# Mutating a minibinder against a barstar domain protein

The target is a barstar (barnase inhibitor) domain-containing protein from Betaproteobacteria.

Target sequence: MSTSTAPRPLTALLADLSRAGVRPLPPGSAERLAAAASQIGFSCARIDLGDCEDKAALLARIATALAFPRWFGHNWDALADCLGDLGWHPAKGHVLLLEHAGSFRERHTEDFETLLAILRESAALWAGEQLAFWAFVDLSGPDAG

Starting binder: PSKEEKRELIRRLVELHAAGADYDDLREFAMEQGFDVKSKFFRQVTRKILLDNASAEALDEFA

Folding the sequences together gives this model.
Amino acid sequence: MSTSTAPRPLTALLADLSRAGVRPLPPGSAERLAAAASQIGFSCARIDLGDCEDKAALLARIATALAFPRWFGHNWDALADCLGDLGWHPAKGHVLLLEHAGSFRERHTEDFETLLAILRESAALWAGEQLAFWAFVDLSGPDAG
Amino acid sequence: PSKEEKRELIRRLVELHAAGADYDDLREFAMEQGFDVKSKFFRQVTRKILLDNASAEALDEFA
Repeated sequence: MSTSTAPRPLTALLADLSRAGVRPLPPGSAERLAAAASQIGFSCARIDLGDCEDKAALLARIATALAFPRWFGHNWDALADCLGDLGWHPAKGHVLLLEHAGSFRERHTEDFETLLAILRESAALWAGEQLAFWAFVDLSGPDAG
Repeated sequence: PSKEEKRELIRRLVELHAAGADYDDLREFAMEQGFDVKSKFFRQVTRKILLDNASAEALDEFA
């Protein structure tokens, strides 16, 4: 098995604090982003929203993917608090992959926009502490597949 | 909290972590001591302890 290869562009992208934030998830990229995150000591949480039915399920899936502690309050304010803490999940940076979000976004547009706002606020908070926080979000519509 | 109070918290958190405490334990201890666990100070210190296994000496700069 090869012991090393040239640096990958995705690892350089993830390490670039100036670009960190909420981004579209390019089709077919989730595994490559997860691998790149692992290579540079970033956490990677994959949150599949393909069959996510409502806000409560959304919050539970995020909490599971990021191993939120027992004091998580299961509401928007609690989500923002936990994403601004992450002390139980230390890493050199954080990557969230929100996959298959088209149906949830269409059926629960206000909740989806609230989630995006919280993710943007979290990225800004961590950038002020020199830590990259990425949220790659599948913005394709349900008809795209 | 004063500089010396921060230094004492740091020493105790490092000791607790060396004894096997996880983040929840460190957070509960700090709350019991009256520290703001949502503060930048607490986030920076606990991240260094848990990720880098930092010593109290290495963390003095955050006090």

Every structure and every change in binding described here is computed, not measured.

## Trial 1

On binder helix 2, Tyr23 hydrogen-bonds to target Asp85 and rests against Asp85, Gly87 and Trp88, while Arg27 leans on target Trp71. Binder Leu51, on helix 3, touches target Pro90 and Ala91. What does p.Tyr23Leu/p.Arg27Lys/p.Leu51Lys do?

Predicted binding is greatly reduced, and the starting design remains the incumbent. The variant has no reliable placement on the target. Losing the tyrosine's ring and hydroxyl may matter, as may putting a charge beside Pro90, but the mutations cannot be judged separately.

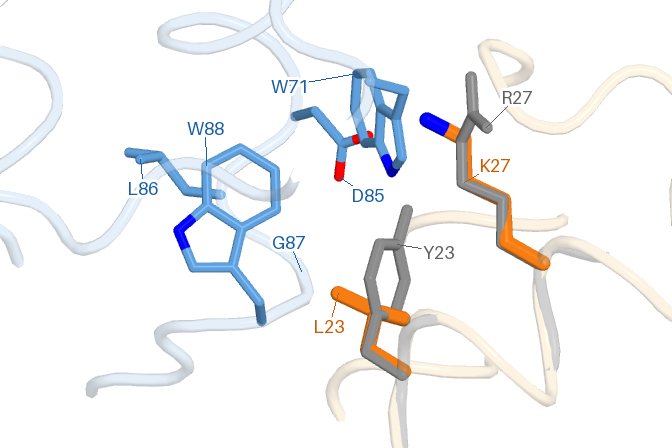
Binder p.Tyr23Leu/p.Arg27Lys overlaid on the earlier pose near target Trp71, Asp85 and Trp88, with old side chains gray, new ones orange and target residues blue. Only one of the repeated predictions is pictured each time, with dashes for its possible hydrogen bonds; the text follows the consensus of the predictions, so the two can differ.

## Trial 2

Binder Tyr23 offers a hydroxyl to target Asp85 and a broad face to Gly87 and Trp88. How does p.Tyr23Asn fare alone?

It comes out far behind in the prediction and is dropped. No dependable bound arrangement emerges. Asparagine can form hydrogen bonds, but it probably lacks the reach and surface to replace the ring.

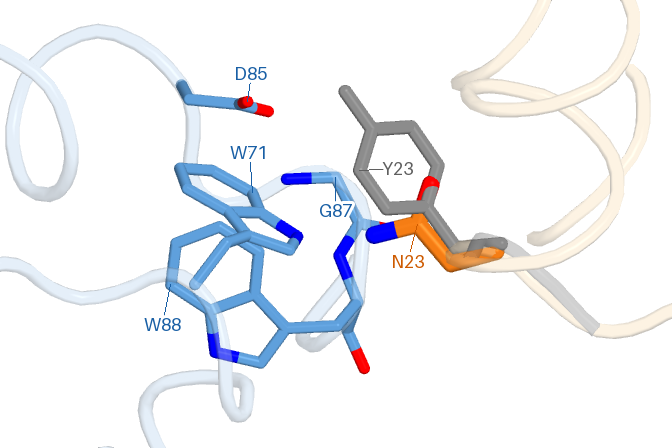
Binder p.Tyr23Asn overlaid on the earlier pose, beside target Asp85, Gly87 and Trp88.

## Trial 3

Binder Glu28, on helix 2, makes no lasting contact with the target. What follows from removing its charge with p.Glu28Gln?

Predicted binding is essentially unchanged, and the incumbent stays. Gln28 also keeps clear of the target, which probably explains the tolerance. Elsewhere, binder Lys40 gains a hydrogen bond to the backbone of target Gly128, while binder Leu50 loses touch with target Pro90.

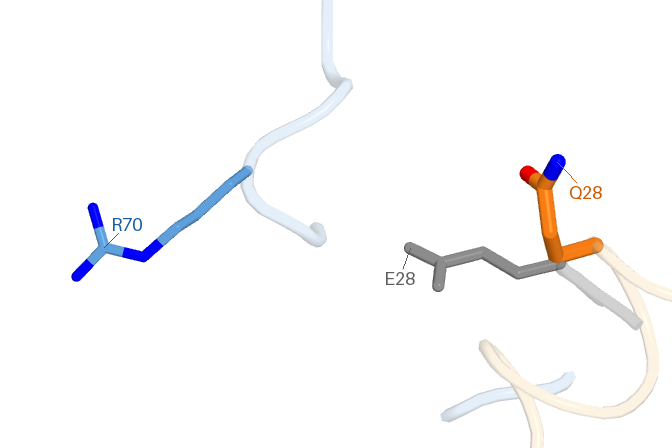
Binder p.Glu28Gln, shown with target Arg70.

## Trial 4

Binder Asp24, on helix 2, only grazes target Pro69 and Trp71. What is the effect of lengthening it with p.Asp24Glu?

The predicted effect is positive, and this variant becomes the incumbent. Glu24 forms a hydrogen bond with target Trp71. The charge is the same, so the likely benefit is reach: an extra methylene can bring the carboxylate up to the tryptophan.

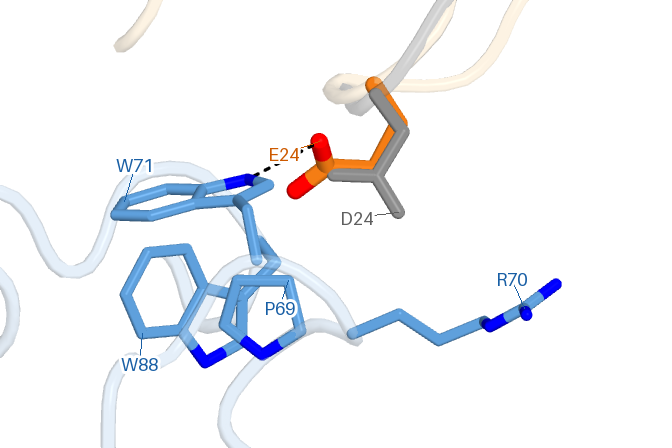
Binder p.Asp24Glu among target Pro69, Trp71 and Trp88.

## Trial 5

Binder Glu24 now bonds to target Trp71. Binder Arg43, on helix 3, lies against target Trp126 and forms a salt bridge with Glu129. What happens with p.Glu24His/p.Arg43Ile?

The pair is expected to hurt and is not kept. His24 touches target Pro69 but loses the hydrogen bond, and Ile43 keeps Trp126 but loses the salt bridge. Binder Tyr23 also stops packing against Asp85. New hydrogen bonds, from binder Gln44 to target Glu129 and from binder Arg47 to the target's Ala91 backbone, apparently do not compensate.

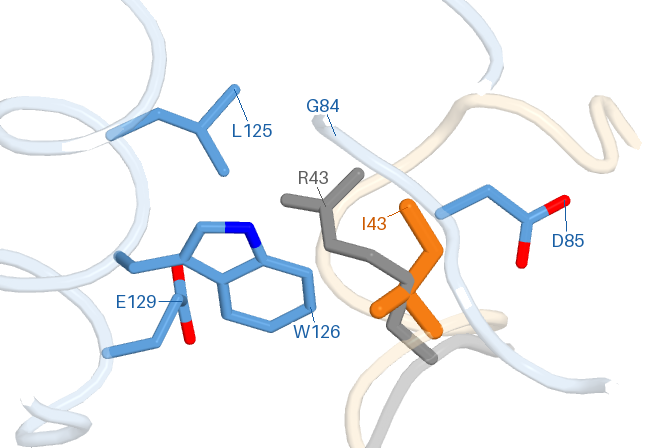
Binder p.Arg43Ile beside target Leu125, Trp126 and Glu129.

## Trial 6

Along binder helix 3, Lys40 touches target Glu129, Arg43 engages Glu129 and Trp126, and Leu50 meets Pro90. Where does p.Lys40Glu/p.Arg43Asp/p.Leu50Phe leave the design?

The combination is predicted to be severely damaging, so the incumbent holds. The model finds no convincing complex. Turning positive side chains negative next to target Glu129 plausibly causes repulsion, though the bulkier Phe50 could also contribute.

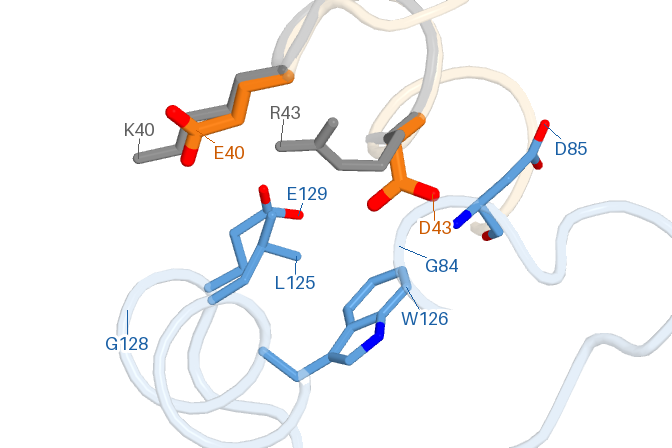
Binder p.Lys40Glu/p.Arg43Asp overlaid on the earlier pose, near target Trp126 and Glu129.

## Trial 7

Binder Arg43 combines packing against target Trp126 with a salt bridge to Glu129. How does an aromatic replacement, p.Arg43Tyr, compare?

Predicted binding falls sharply, and the mutation is discarded. The binder's placement becomes uncertain. A ring might suit a neighboring tryptophan, but tyrosine is neutral and stiffer than arginine, so it probably cannot serve both partners.

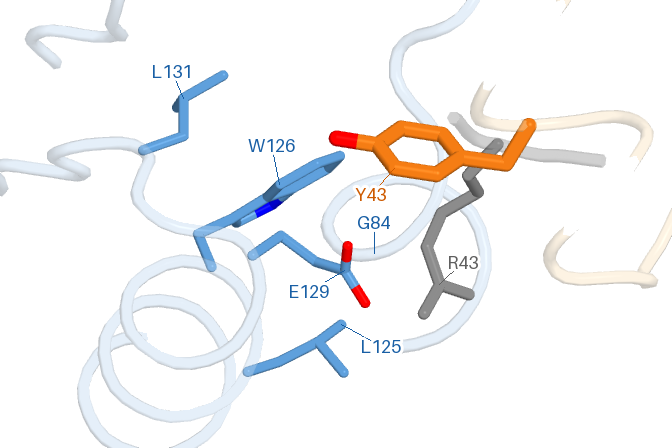
Binder p.Arg43Tyr with target Leu125, Trp126, Glu129 and Leu131.

## Trial 8

Neither binder Asp25, on helix 2, nor Phe42, on helix 3, has a persistent target contact. What comes of p.Asp25Glu/p.Phe42Tyr?

The variant comes out ahead in the prediction and takes over as the incumbent. Both new residues remain off the interface. However, binder Arg43 now packs against target Glu129, and binder Arg47 gains contact with Trp126 and a hydrogen bond to the Ala91 backbone. The mutations may adjust how the helices sit, but neither can be credited individually.

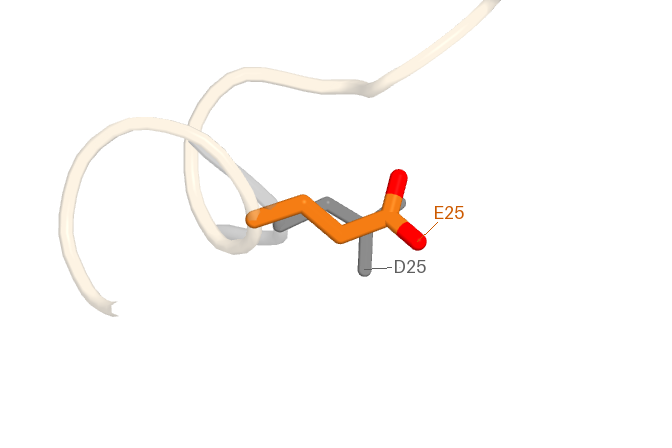
Binder p.Asp25Glu, with no target residue near enough to be drawn.

## Trial 9

Binder Glu24 still holds its hydrogen bond to target Trp71. What does p.Glu24Pro do to predicted binding?

It is reduced, and the incumbent keeps its glutamate. Pro24 has no stable target contact, although binder Tyr23 picks up contact with Trp71. Proline's side chain cannot hydrogen-bond, so the loss supports the idea that the link from Glu24 is useful.

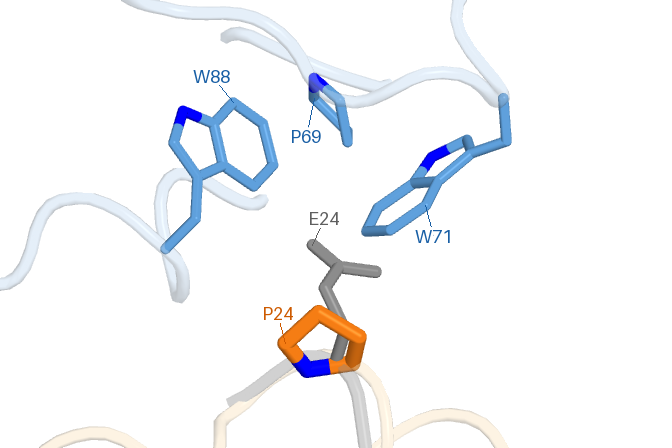
Binder p.Glu24Pro near target Pro69, Trp71 and Trp88.

## Trial 10

Binder Tyr23 sits at target Asp85, Gly87 and Trp88, and binder Lys40 touches Glu129. Binder Arg43 now lies along Leu125, Trp126 and Glu129, with its salt bridge intact. How does the hydrophobic set p.Tyr23Met/p.Lys40Phe/p.Arg43Leu fare?

The predicted effect is strongly negative, and the set is rejected. No trustworthy binding mode is found. These side chains offer nothing polar to target Asp85 or Glu129, and added hydrophobic surface seems a poor substitute.

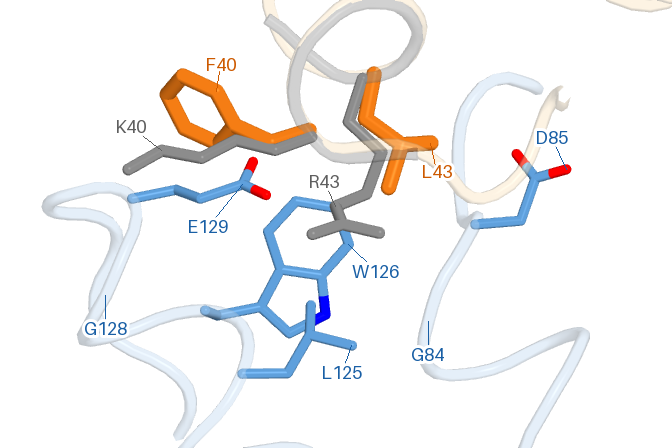
Binder p.Lys40Phe/p.Arg43Leu overlaid on the earlier pose, by target Leu125, Trp126 and Glu129.

## Trial 11

Binder Arg47, on helix 3, bonds to the backbone of target Ala91 and touches Trp126 and Leu131. Binder Tyr23 bonds to Asp85, and Leu51 covers Pro90 and Ala91. What results from p.Tyr23Gln/p.Arg47Ile/p.Leu51Tyr?

This variant lands far behind the incumbent in the prediction and goes no further. Its position on the target is unresolved. Isoleucine cannot make Arg47's hydrogen bond, but replacing Tyr23 has already been enough for such an outcome, so little can be inferred about positions 47 and 51.

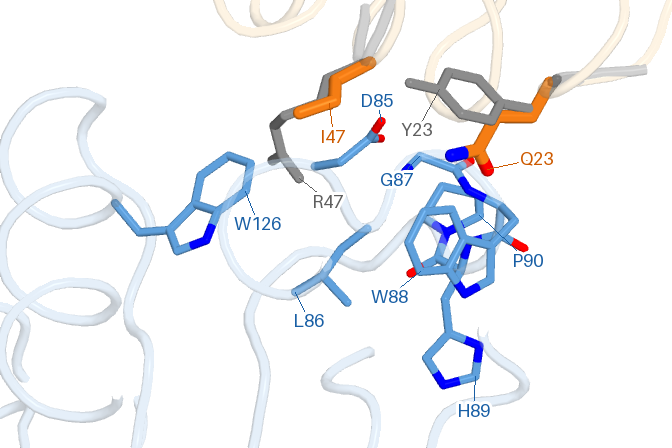
Binder p.Tyr23Gln/p.Arg47Ile overlaid on the earlier pose, with target Asp85, Trp88, Pro90 and Trp126.

## Trial 12

Binder Arg43 spans target Leu125, Trp126 and Glu129, while binder Leu51 rests on Pro90 and Ala91. What is the effect of p.Arg43Ser/p.Leu51Met?

It is expected to hurt badly, and the incumbent stands. Ser43 hydrogen-bonds to Glu129 but gives up the packing, while Met51 keeps leucine's partners and adds target Lys92. Binder Arg47 forms a salt bridge with Glu129 and leaves Ala91 and Trp126, and binder Leu50 loses Pro90. Satisfying Glu129 therefore seems insufficient when the surrounding contacts are lost.

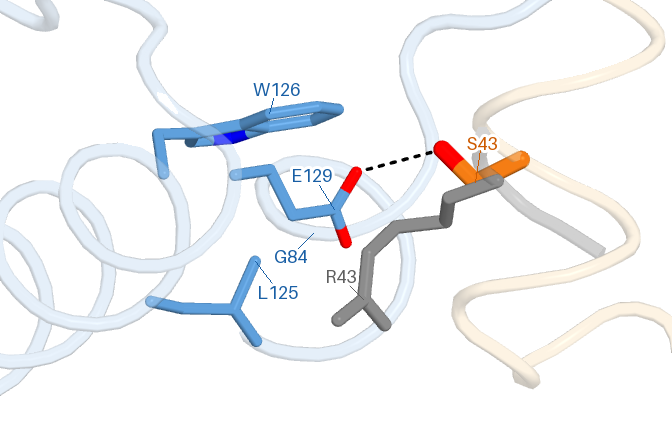
Binder p.Arg43Ser next to target Leu125, Trp126 and Glu129.

## Trial 13

Binder Tyr23 contacts target Asp85, Gly87 and Trp88, and binder Leu51 contacts Pro90 and Ala91. What does p.Tyr23Leu/p.Leu51Gln bring?

A large drop in predicted binding rules it out. The complex cannot be modelled with confidence. Leucine at 23 again accompanies a steep loss, this time with binder Arg27 intact. Polar glutamine may also suit the Pro90 patch poorly, but its share is unknown.

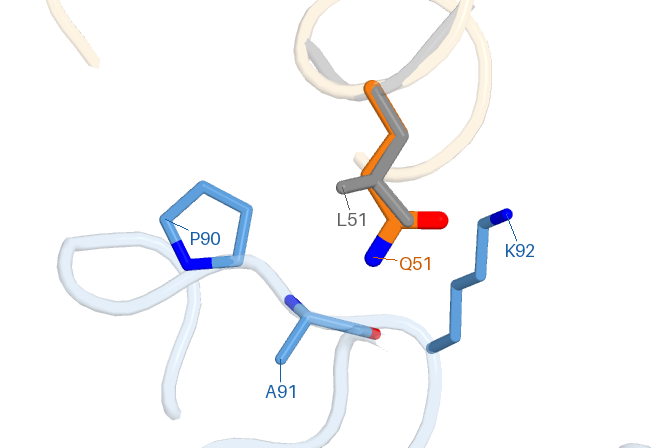
Binder p.Leu51Gln overlaid on the earlier pose, facing target Pro90, Ala91 and Lys92.

## Trial 14

Binder Arg27 leans on target Trp71 and by now also forms a salt bridge with Asp85. Binder Arg43 pairs with Glu129, and Leu51 meets Pro90 and Ala91. How does p.Arg27Gln/p.Arg43Ala/p.Leu51Ala compare?

Predicted binding is much reduced, leaving the incumbent in place. No credible bound structure appears. Neither salt bridge can survive these mutations, and the alanines offer little packing surface, so several losses probably add up even though Tyr23 remains.

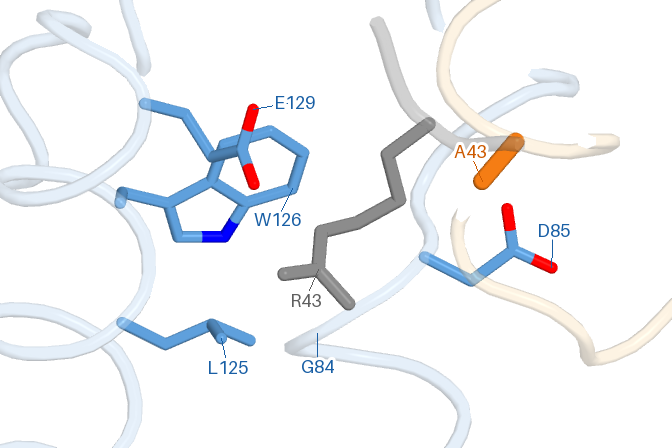
Binder p.Arg43Ala near target Leu125, Trp126 and Glu129.

## Trial 15

Binder Glu24 bonds to target Trp71, and Lys38, in a binder loop, forms a salt bridge with target Asp81. What happens with p.Glu24Lys/p.Lys38Leu?

The pair is predicted to be highly damaging and is set aside. Lys24 finds no consistent partner, and Leu38 touches Asp81 without being able to balance its charge. The drop exceeds that from proline at 24, which could reflect the lost salt bridge, the charge reversal or both.

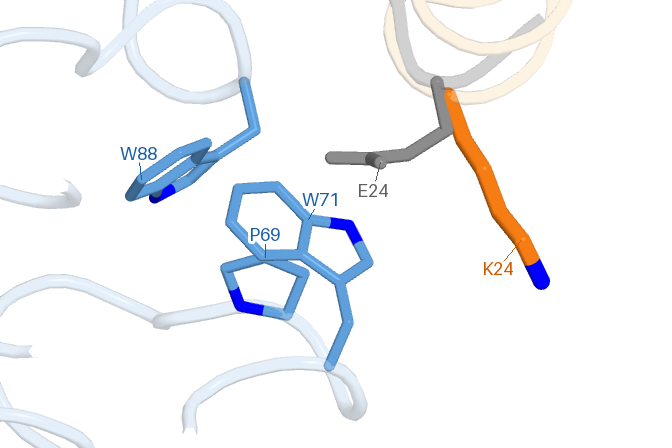
Binder p.Glu24Lys with target Pro69, Trp71 and Trp88.

## Trial 16

Binder Leu26, on helix 2, and Asp36, in a loop, make no regular target contact, while Lys40 lies against target Glu129. What follows from p.Leu26Met/p.Asp36Ser/p.Lys40Ala?

Predicted binding is improved, and all three mutations pass into the new incumbent. Met26 and Ser36 stay off the interface, and Ala40 only brushes Glu129, so the contacts do not explain the gain. Lys40 appears dispensable here. Removing Asp36 might ease repulsion from the target's acidic surface, but no trial isolates that change.

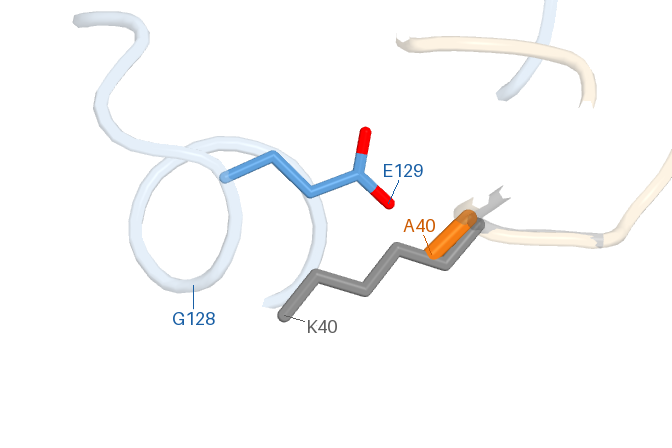
Binder p.Lys40Ala beside target Gly128 and Glu129.

## Trial 17

Binder Tyr23 bonds to the acidic target residue Asp85 and packs beside Gly87 and Trp88. How does the positively charged replacement p.Tyr23Lys fare?

It falls far behind in the prediction and is not adopted. The binder has no well-defined place on the target. Lysine could in principle pair with Asp85, but its thin, flexible chain probably cannot reproduce the ring's fit.

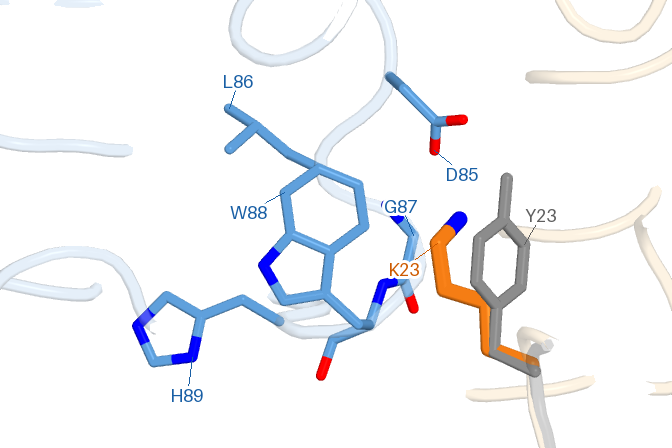
Binder p.Tyr23Lys overlaid on the earlier pose, near target Asp85, Gly87 and Trp88.

## Trial 18

Binder Tyr23 hydrogen-bonds to target Asp85 and packs beside Gly87 and Trp88, while binder Ala40 just skims Glu129. What does p.Tyr23Phe/p.Ala40Val do?

The predicted effect is large and negative, so the incumbent is retained. No reliable complex is obtained. Phenylalanine preserves the ring but lacks the hydroxyl, suggesting that the bond to Asp85 matters. Valine is less favorable in a helix than alanine, however, and could share responsibility.

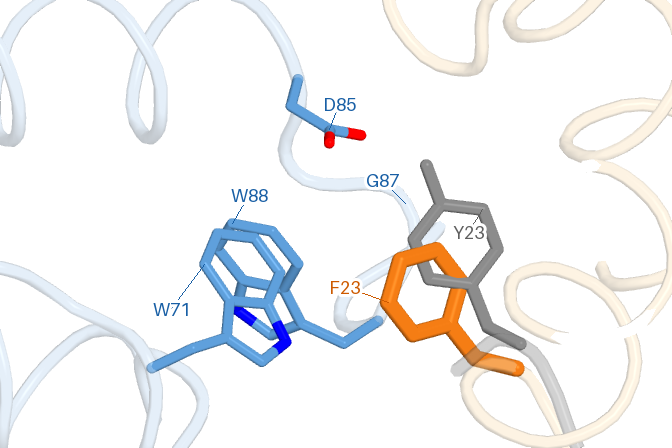
Binder p.Tyr23Phe among target Trp71, Asp85, Gly87 and Trp88.

## The resulting design

The best design comes from trial 16 and carries p.Asp24Glu/p.Asp25Glu/p.Leu26Met/p.Asp36Ser/p.Lys40Ala/p.Phe42Tyr. It comes out far ahead of the starting binder in the prediction, and its interface is modelled with confidence.

Final binder: PSKEEKRELIRRLVELHAAGADYEEMREFAMEQGFSVKSAFYRQVTRKILLDNASAEALDEFA

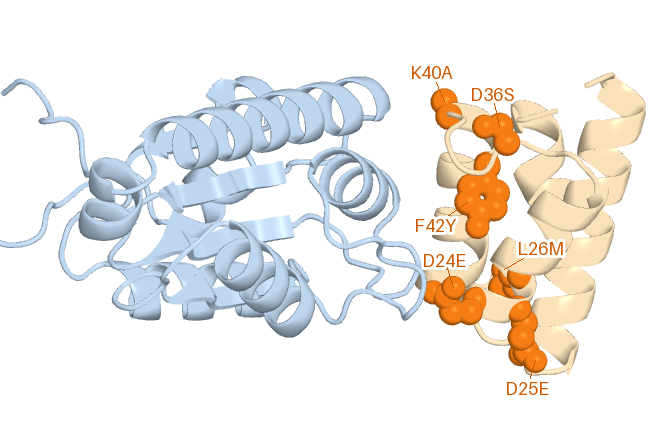
The whole final complex, with the target pale blue, the binder pale orange and side chains that differ from the start as orange spheres.

## What the target wants from a binder

The predictions most clearly favor tyrosine at binder position 23, bonding to target Asp85 and packing beside Gly87 and Trp88, and arginine at 43, covering Leu125 and Trp126 while pairing with Glu129. Every variant replacing either one falls behind, including single mutations. At 24 they favor glutamate, which reaches target Trp71.

The rest of the modelled interface is supported less directly, because its residues are mutated only in combination or not at all. Binder Arg27 and Lys38 supply positive charge to target Asp85 and Asp81. Binder Arg47 bonds to the Ala91 backbone while lying against Trp126 and Leu131, and binder Leu50 and Leu51 give Pro90 a nonpolar cover.

The predictions argue against trading these polar contacts for purely hydrophobic ones, shortening Arg43, or placing acidic side chains opposite target Glu129. They favor keeping the central contacts intact and varying their surroundings, where binder positions 25, 26, 28, 36, 40 and 42 all accept a change.